# Reading a nanobody's interface with a DUF2188 protein

The target is a DUF2188 domain-containing protein from Alphaproteobacteria, or possibly one domain of it: MTTAIFIVIFARKKWWIDLNGKTKGPFVTMDGAQQEAVALASGFAKDGRRAEVQVAEPGEKRRIVYQSSDIGMLGRAAALTNH

The starting binder is a nanobody of 126 residues: QVQLVETGGGLVQPGGSLRLSCTASGFTFSESYMNWVRQAPGKGLEWLSGIGGGGSTTYYADSVKGRFTISRDNAKNTLYLQMNSLQPDDTAVYFCAKDLFNEVDEPGDLPSISYWGQGTQVTVSS

Folding the sequences together gives this model.
């Protein structure tokens, strides 16, 4: 089973989300893009699918900022969404 | 889910040739700007080549121009890199990479690359 990975990324002087192959944006701030990406990813999780959000800051390693519940990880991602 | 899977790496002698493939799924491959990127041991990422969705517009880094050829087969959702005249400093892990945008603005812009494959090792040695 594969996890849908949503990428929050800085390009063309703005922030964007690559939503599993589809581009959404622009966003002025990283926090704005990240908040939207997490909201969308949590919707995947509510449908029983696996989703993850990564943030790609220029010059930094990508970091995971949201990960849907998986084996032994229940509840971590749900704290970022309205249930 | 976007997946990119590189194959075709291996050990080759200096002056040899190798053809890399990348099978894509989970997105509209035929509309996407695609790239090859490599990382040599202990080095940063180096963009090598890009190709537009239709396959007719290609871009190359100066370091590989004339030796490497990017191509794609949209019916097979596959990206290719033909590598000729390989030398020891071409030794690296080679990655297939999807651009965030479908329209090329600045070829070789690594920050706009959204998805990467796991890579395939190419080793050029006697």
């Amino acid at each position: 089973m594969t996890t849908a990975i949503f990428i929050v990324i800085f390009a063309r002087k703005k922030w964007w989300i690559d939503l599993n192959g589809k581009t959404k944006g622009p966003f002025v701030t990283m926090d704005g893009a990240q908040q939207e990406a997490v909201a969308l990813a949590s919707g995947f999780a509510k449908d029983g699918r696996r989703a993850e959000v990564q943030v790609a800051e220029p010059g930094e390693k990508r970091r995971i900022v949201y990960q849907s519940s998986d084996i032994g990880m229940l509840g971590r991602a749900a704290a970022l969404t309205n249930h | 889910q976007v997946q990119l899977v590189e194959t075709g790496g291996g050990l080759v002698q200096p002056g040899g040739s190798l053809r890399l493939s990348c099978t894509a799924s989970g997105f509209t491959f035929s509309e996407s700007y695609m790239n090859w990127v490599r990382q040599a041991p202990g080095k940063g990422l180096e963009w090598l080549s890009g190709i537009g969705g239709g396959g007719s517009t290609t871009y190359y880094a100066d370091s590989v121009k004339g030796r490497f050829t990017i191509s794609r087969d949209n019916a097979k959702n596959t990206l290719y890199l033909q590598m000729n005249s390989l030398q020891p400093d071409d030794t690296a892990v080679y990655f297939c990479a999807k651009d965030l945008f479908n329209e090329v603005d600045e070829p070789g812009d690594l920050p706009s690359i959204s998805y990467w494959g796991q890579g395939t090792q190419v080793t050029v040695s006697s």

The site combines target strands, bearing Ile5, Ile7, Ile9, Trp16 and Asp18, with loops bearing Arg12, Asn20 and Arg62. The nanobody meets it mainly through its third complementarity-determining region, CDR3, and its N-terminus. Numbering runs sequentially along each chain and follows no antibody scheme.

Every structure and effect on binding here is a computed estimate, and none has been measured. Each step mutates the best design so far, called the reference, and is compared with it.

## CDR3 near target Arg12, and CDR2

Problem: Is the E103H variant predicted to improve on the reference?

Solution: No, it is a step backward. Binder Glu103 has a backbone hydrogen bond with target Arg12. Histidine could in principle keep that bond, yet the variant cannot be placed reliably on the target, so the contacts leave the loss unexplained.

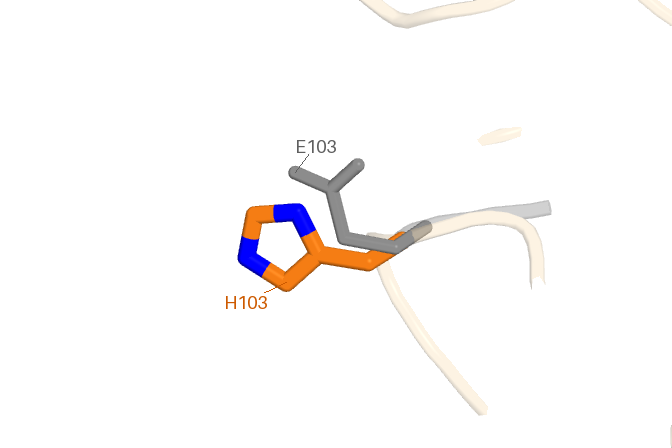
E103H, with no target residue near enough to draw; close-ups show the old side chain in gray, the new in orange and any target residues in blue. Here and below, any dashes link polar atoms that lie close in one sampled model; the discussion ignores those that don't recur across predictions.

Problem: What is the verdict on F101Q?

Solution: Strongly detrimental, by prediction. Binder Phe101 rests against target Ala11, Arg12 and Trp16, and with glutamine no dependable arrangement emerges. A flexible amide is probably a poor substitute for a flat, nonpolar ring here.

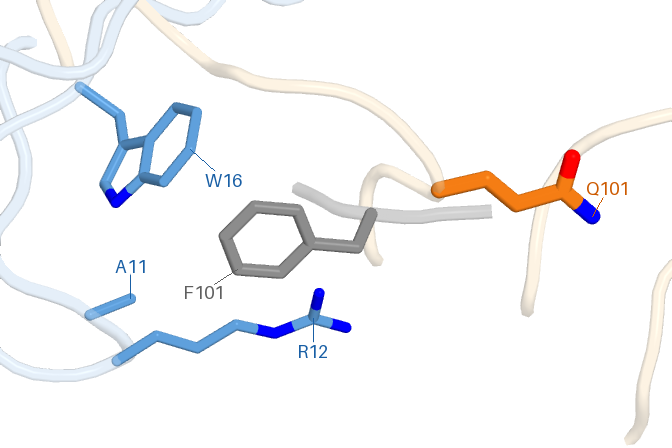
F101Q, laid onto the earlier design's pose, beside target Ala11, Arg12 and Trp16.

Problem: Is S56G harmful or helpful?

Solution: Neither, the prediction suggests. This CDR2 position makes no lasting contact with the target as serine or glycine, which fits the indifference. The starting design remains the reference.

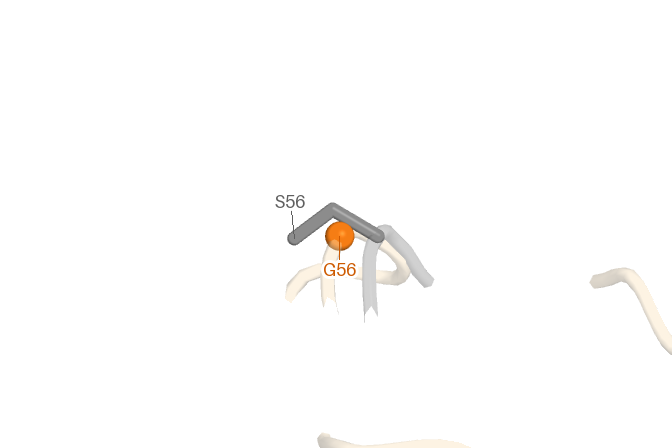
S56G, with no target residue close enough to appear.

## CDR3 along the target's strands

Problem: Tell me if P111D compromises predicted binding.

Solution: It doesn't; predicted binding improves, and Asp111 joins the reference. Binder Pro111 grazes target Ile9 and Phe10, while aspartate also brushes Ala11 and Pro58. Elsewhere, binder Val2 loses its backbone hydrogen bond to target Asn20, and binder Tyr115 its packing against target Ile5. These contacts hardly explain a gain; perhaps removing proline's constraint lets the loop settle better.

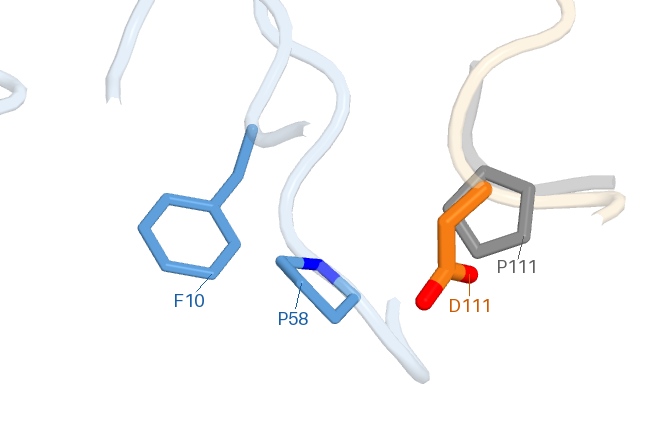
P111D beside target Phe10 and Pro58.

Problem: Would you expect D105Y+I113V+S114G to improve on the reference?

Solution: No, it is predicted to be a long step backward, with no trustworthy pose. In the reference, binder Asp105 lies against target Arg12, binder Ile113 and Ser114 make backbone hydrogen bonds to target Arg62, and Ser114 also hydrogen-bonds to target Asp18. Losing the serine hydroxyl may matter, but no mutation can be blamed individually.

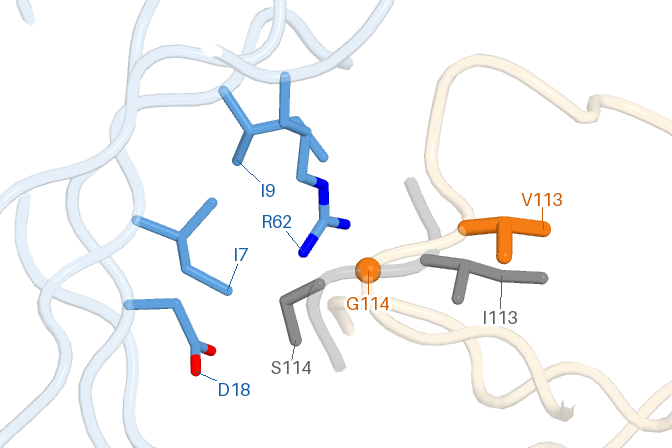
S114G and I113V among target Ile7, Ile9, Asp18 and Arg62.

Problem: Your verdict on F27L+L100G+I113Y?

Solution: Severely detrimental in the model, which cannot settle on a complex. Binder Leu100 normally nestles against target Ile9, Trp16, Asp18 and Thr23, and glycine has no side chain to fill that space. This is a plausible cause, although the binder also changes at Phe27, which skims target Asn20 and Gly21, and at Ile113.

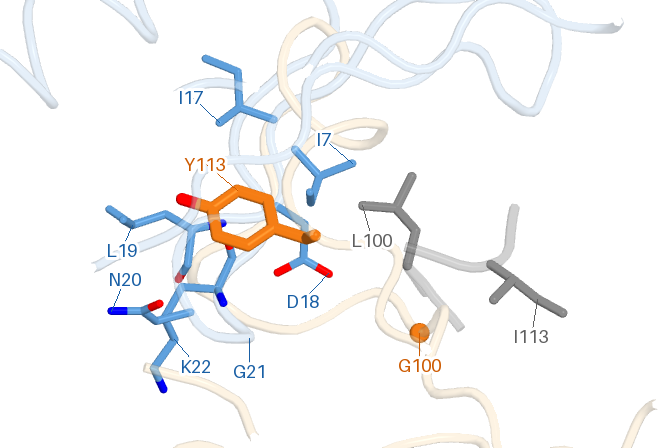
L100G and I113Y, laid onto the earlier pose, with target Ile7 and Ile17 through Lys22.

Problem: Does Y115K help or harm?

Solution: It is predicted to harm. Binder Tyr115 hydrogen-bonds to the target backbone at Ile5, Asp18 and Asn20 and packs against Ile7 and Asp18. Lysine merely brushes target Arg62. Binder Gln1 also lets go of target Thr3, and binder Lys98 loses its salt bridge with target Asp18, suggesting that the tyrosine helps seat its neighbours.

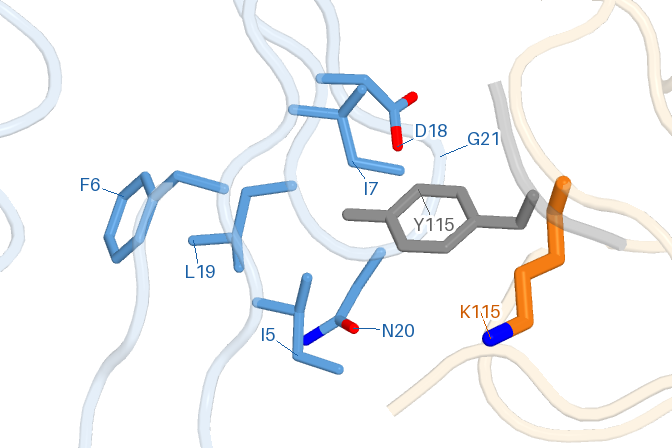
Y115K with target Ile5 through Ile7 and Asp18 through Gly21.

Problem: Tell me whether F101Y compromises modelled binding.

Solution: Yes, modelled binding suffers badly. Tyrosine keeps the packing against target Ala11, Arg12 and Trp16 and adds hydrogen bonds to Trp16 and the Ala11 backbone, while binder Asp111 gains packing with target Pro58. The contacts do not explain the loss. Possibly the hydroxyl pays more to shed water than its new bonds return.

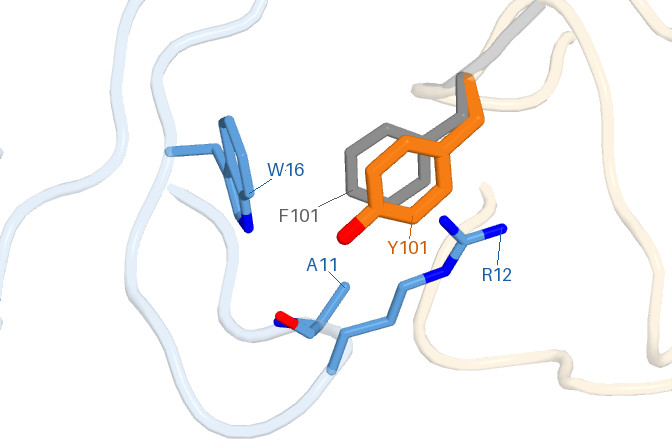
F101Y beside target Ala11, Arg12 and Trp16.

Problem: Is S114F predicted to be an improvement on the reference?

Solution: No, a large step backward. Phenylalanine reaches target Ile7, Ile9, Ala56 and Arg62, but gives up serine's hydrogen bond to Asp18 and the backbone bond to Arg62. Binder Tyr115 gains a hydrogen bond to target Asp18, yet binder Lys98 loses its salt bridge there, and binder Gln1 leaves target Thr3. The bulky ring seems to disturb a polar network worth more than the added packing.

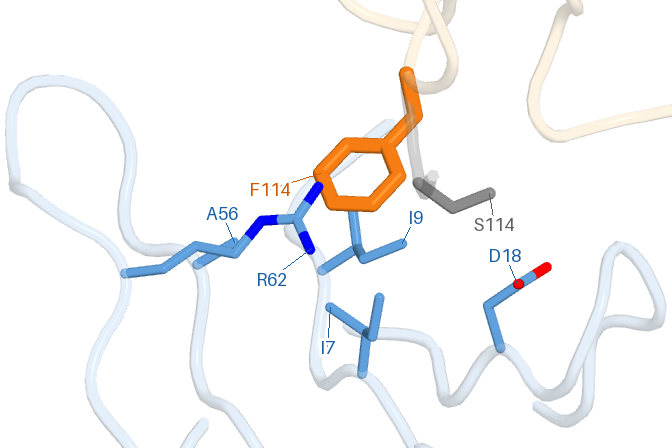
S114F among target Ile7, Ile9, Asp18, Ala56 and Arg62.

Problem: What is the verdict on I113L?

Solution: Beneficial, by prediction, so Leu113 is carried forward with Asp111. Both isomers make the backbone hydrogen bond to target Arg62, and binder Tyr115 now regains its packing against target Ile5. Moving the side chain's branch away from the backbone may let this stretch sit more comfortably.

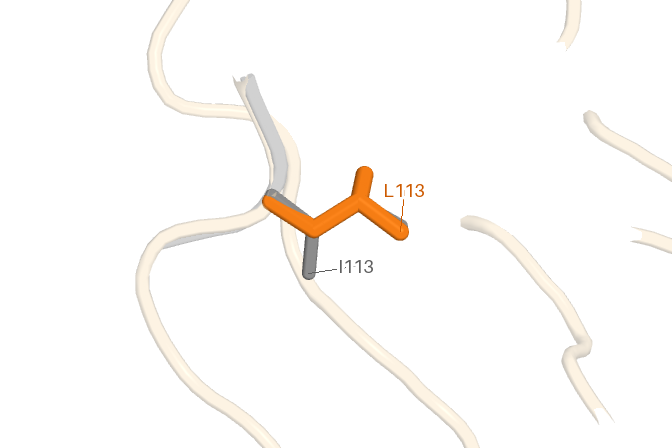
I113L, with no target residue within drawing distance.

Problem: Is S112G harmful or helpful?

Solution: Very harmful, according to the model. Binder Ser112 only grazes target Ile9 and Ala11, and glycine's contacts are similarly faint. However, packing disappears between binder Lys98 and target Gly21, and between binder Phe101 and target Ala11. Glycine's flexibility may loosen the loop that positions them.

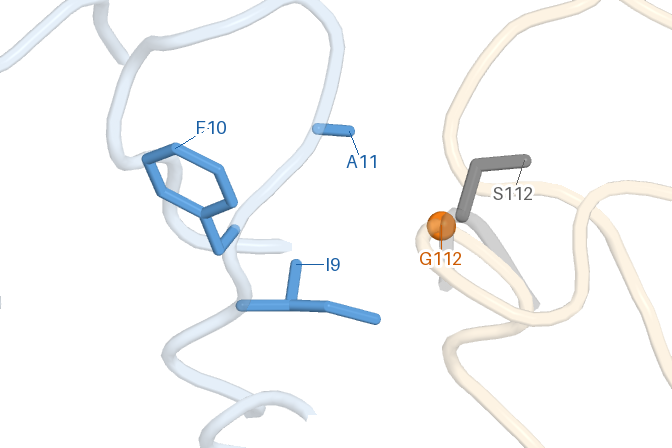
S112G beside target Ile9, Phe10 and Ala11.

Problem: Tell me if E103D+D111F+Y115F compromises predicted binding.

Solution: Yes, predicted binding is compromised. Binder position 103 trades its backbone hydrogen bond with target Arg12 for a salt bridge, and position 111 still touches only lightly. Binder Phe115 packs against target Ile5, Ile7 and Asp18 but lacks tyrosine's bonds to the target backbone. That missing hydroxyl is a reasonable suspect, though this step does not isolate it.

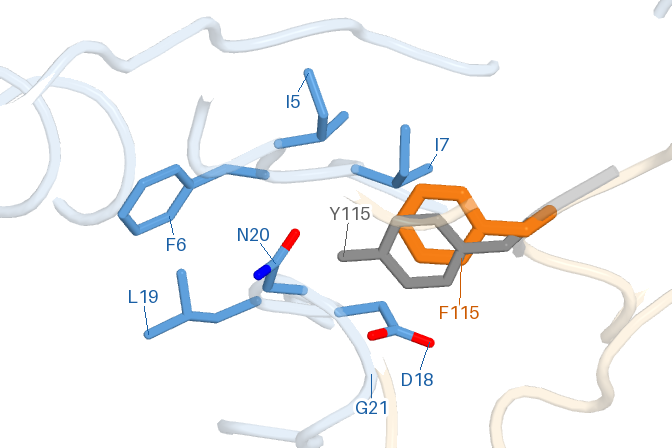
Y115F with target Ile5 through Ile7 and Asp18 through Gly21.

## The patch around target Trp16, and CDR1

Problem: Would you expect L100R to improve on the reference?

Solution: No, the prediction is far worse, and the binder's placement becomes uncertain. Binder Leu100 fits against target Ile9, Trp16, Asp18 and Thr23, with a backbone hydrogen bond to Thr23. Although Asp18 offers an opposite charge, arginine is probably too long and polar for this partly greasy patch.

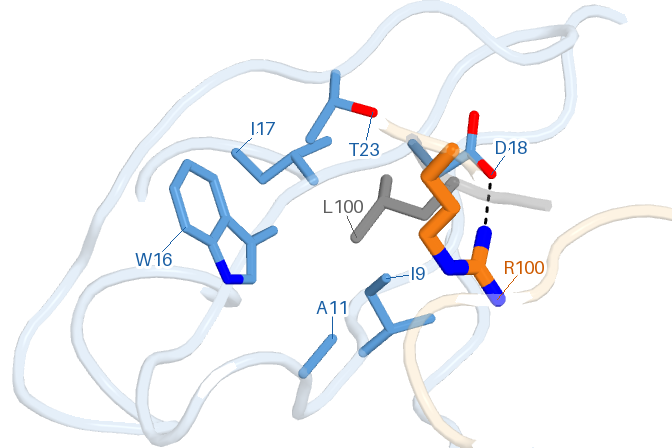
L100R among target Ile9, Trp16, Asp18 and Thr23.

Problem: Your verdict on L100I+F101Q+D111F?

Solution: Strongly detrimental, as computed, with no reliable complex to inspect. Binder Leu100 and Phe101, both partners of target Trp16, change along with the lightly touching Asp111. F101Q was very damaging alone and could suffice here, so we learn little about isoleucine at 100.

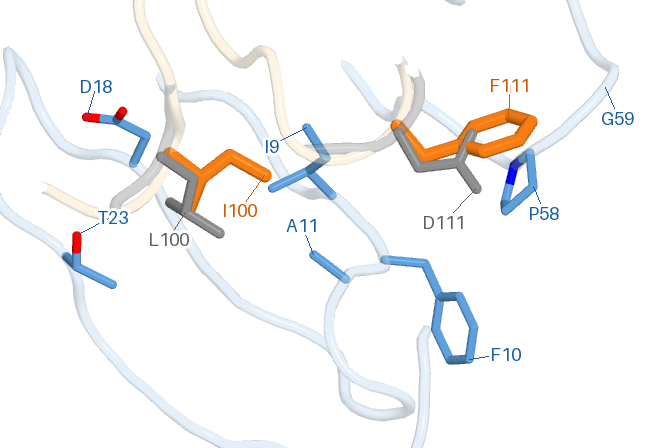
L100I and D111F, laid onto the earlier pose, near target Ile9, Phe10, Asp18, Thr23 and Pro58.

Problem: Does G26L help or harm?

Solution: It is predicted to harm greatly. Binder Gly26, in CDR1, skims target Asn20. Leucine also brushes target Thr2, and binder Gln1 gains packing against target Ile5. Nothing there accounts for the drop; glycine may permit a backbone shape that leucine resists.

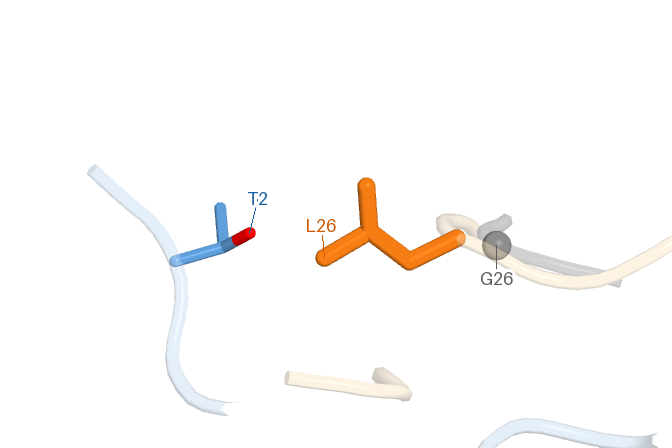
G26L beside target Thr2.

Problem: Tell me whether D99R+F101Y+L113W compromises modelled binding.

Solution: Yes, severely, and the model finds no convincing pose. Binder Asp99, which lightly touches target Asp18, reverses its charge, while binder Leu113, backbone-bonded to target Arg62, becomes much bulkier. Because F101Y already fared very poorly alone, neither companion can be judged.

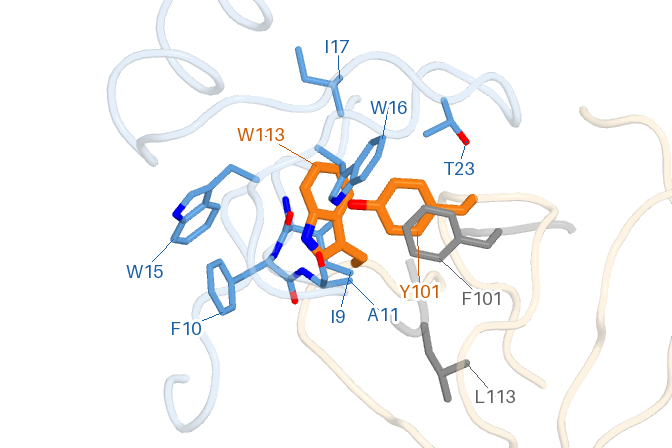
F101Y and L113W, laid onto the earlier pose, near target Ile9, Ala11, Trp16 and Thr23.

Problem: Is N102S+E103H+V104P predicted to improve on the reference?

Solution: Yes, it is an improvement, and all three mutations enter the reference. The contacts do not say why: binder position 102 still has no steady partner, 103 keeps its backbone bond to target Arg12, and 104 still grazes that arginine. Proline may steady the loop, but its contribution is not isolated. E103H alone hurt the starting design, so either its effect depends on context or its companions outweigh it.

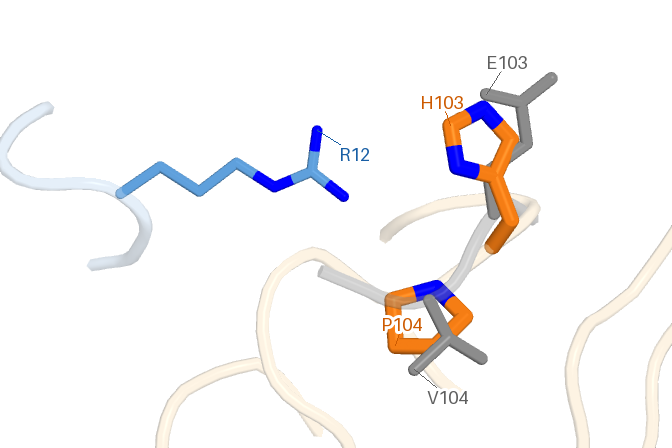
E103H and V104P beside target Arg12.

Problem: What is the verdict on L100R in this new reference?

Solution: Strongly detrimental again, by prediction. Leucine's fit against target Ile9, Trp16, Asp18 and Thr23 gives way to an uncertain placement. The same result in two backgrounds suggests that the patch itself disfavors arginine.

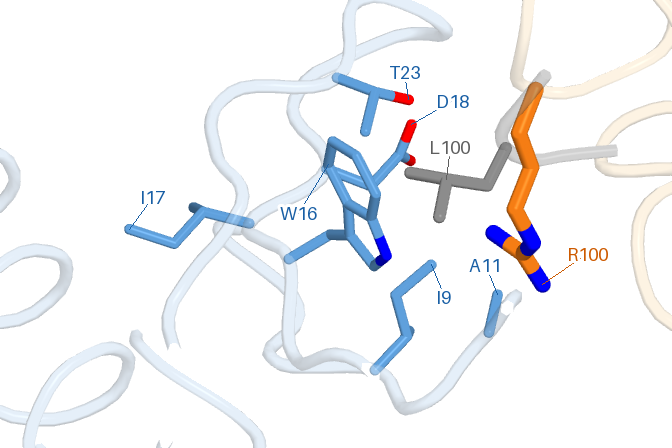
L100R with target Ile9, Ala11, Trp16, Ile17, Asp18 and Thr23.

## The whole interface

The best design carries N102S+E103H+V104P+P111D+I113L: QVQLVETGGGLVQPGGSLRLSCTASGFTFSESYMNWVRQAPGKGLEWLSGIGGGGSTTYYADSVKGRFTISRDNAKNTLYLQMNSLQPDDTAVYFCAKDLFSHPDEPGDLDSLSYWGQGTQVTVSS

Its interface is modelled with confidence, and it is predicted to be far better than the start.

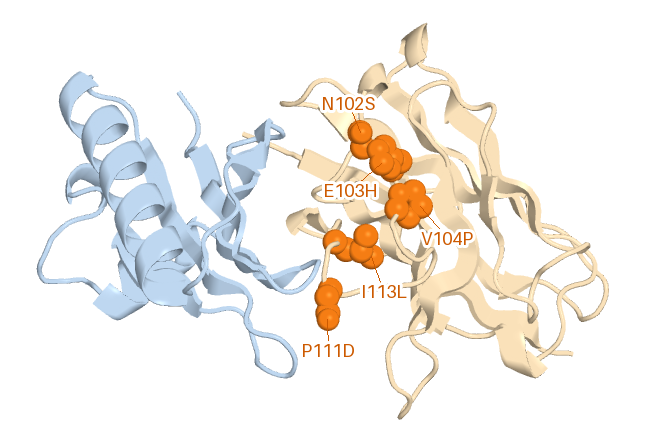
The final complex, with the target in pale blue, the binder in pale orange and side chains that differ from the start as orange spheres.

What, then, does this target want? The predictions favor nonpolar side chains against target Trp16: leucine at binder position 100 and phenylalanine at 101, where even an added hydroxyl is costly. Around target Asp18 they favor a polar network, with binder Lys98 supplying a positive charge, Ser114 a small hydrogen-bonding side chain, and Tyr115 both a ring and bonds to the target backbone. On the flanks, binder Asp105 pairs with target Arg12, while binder positions 103, 113 and 114 engage target Arg12 or Arg62 through backbone hydrogen bonds.

The predictions argue against arginine at binder position 100, polar replacements at 101, bulk at 114 and lysine at 115. Light contact is no guarantee of freedom either, as leucine at 26 and glycine at 112 show. The favored designs keep the main contact side chains and vary the CDR3 residues between them, where the gains probably come from how the loop is held.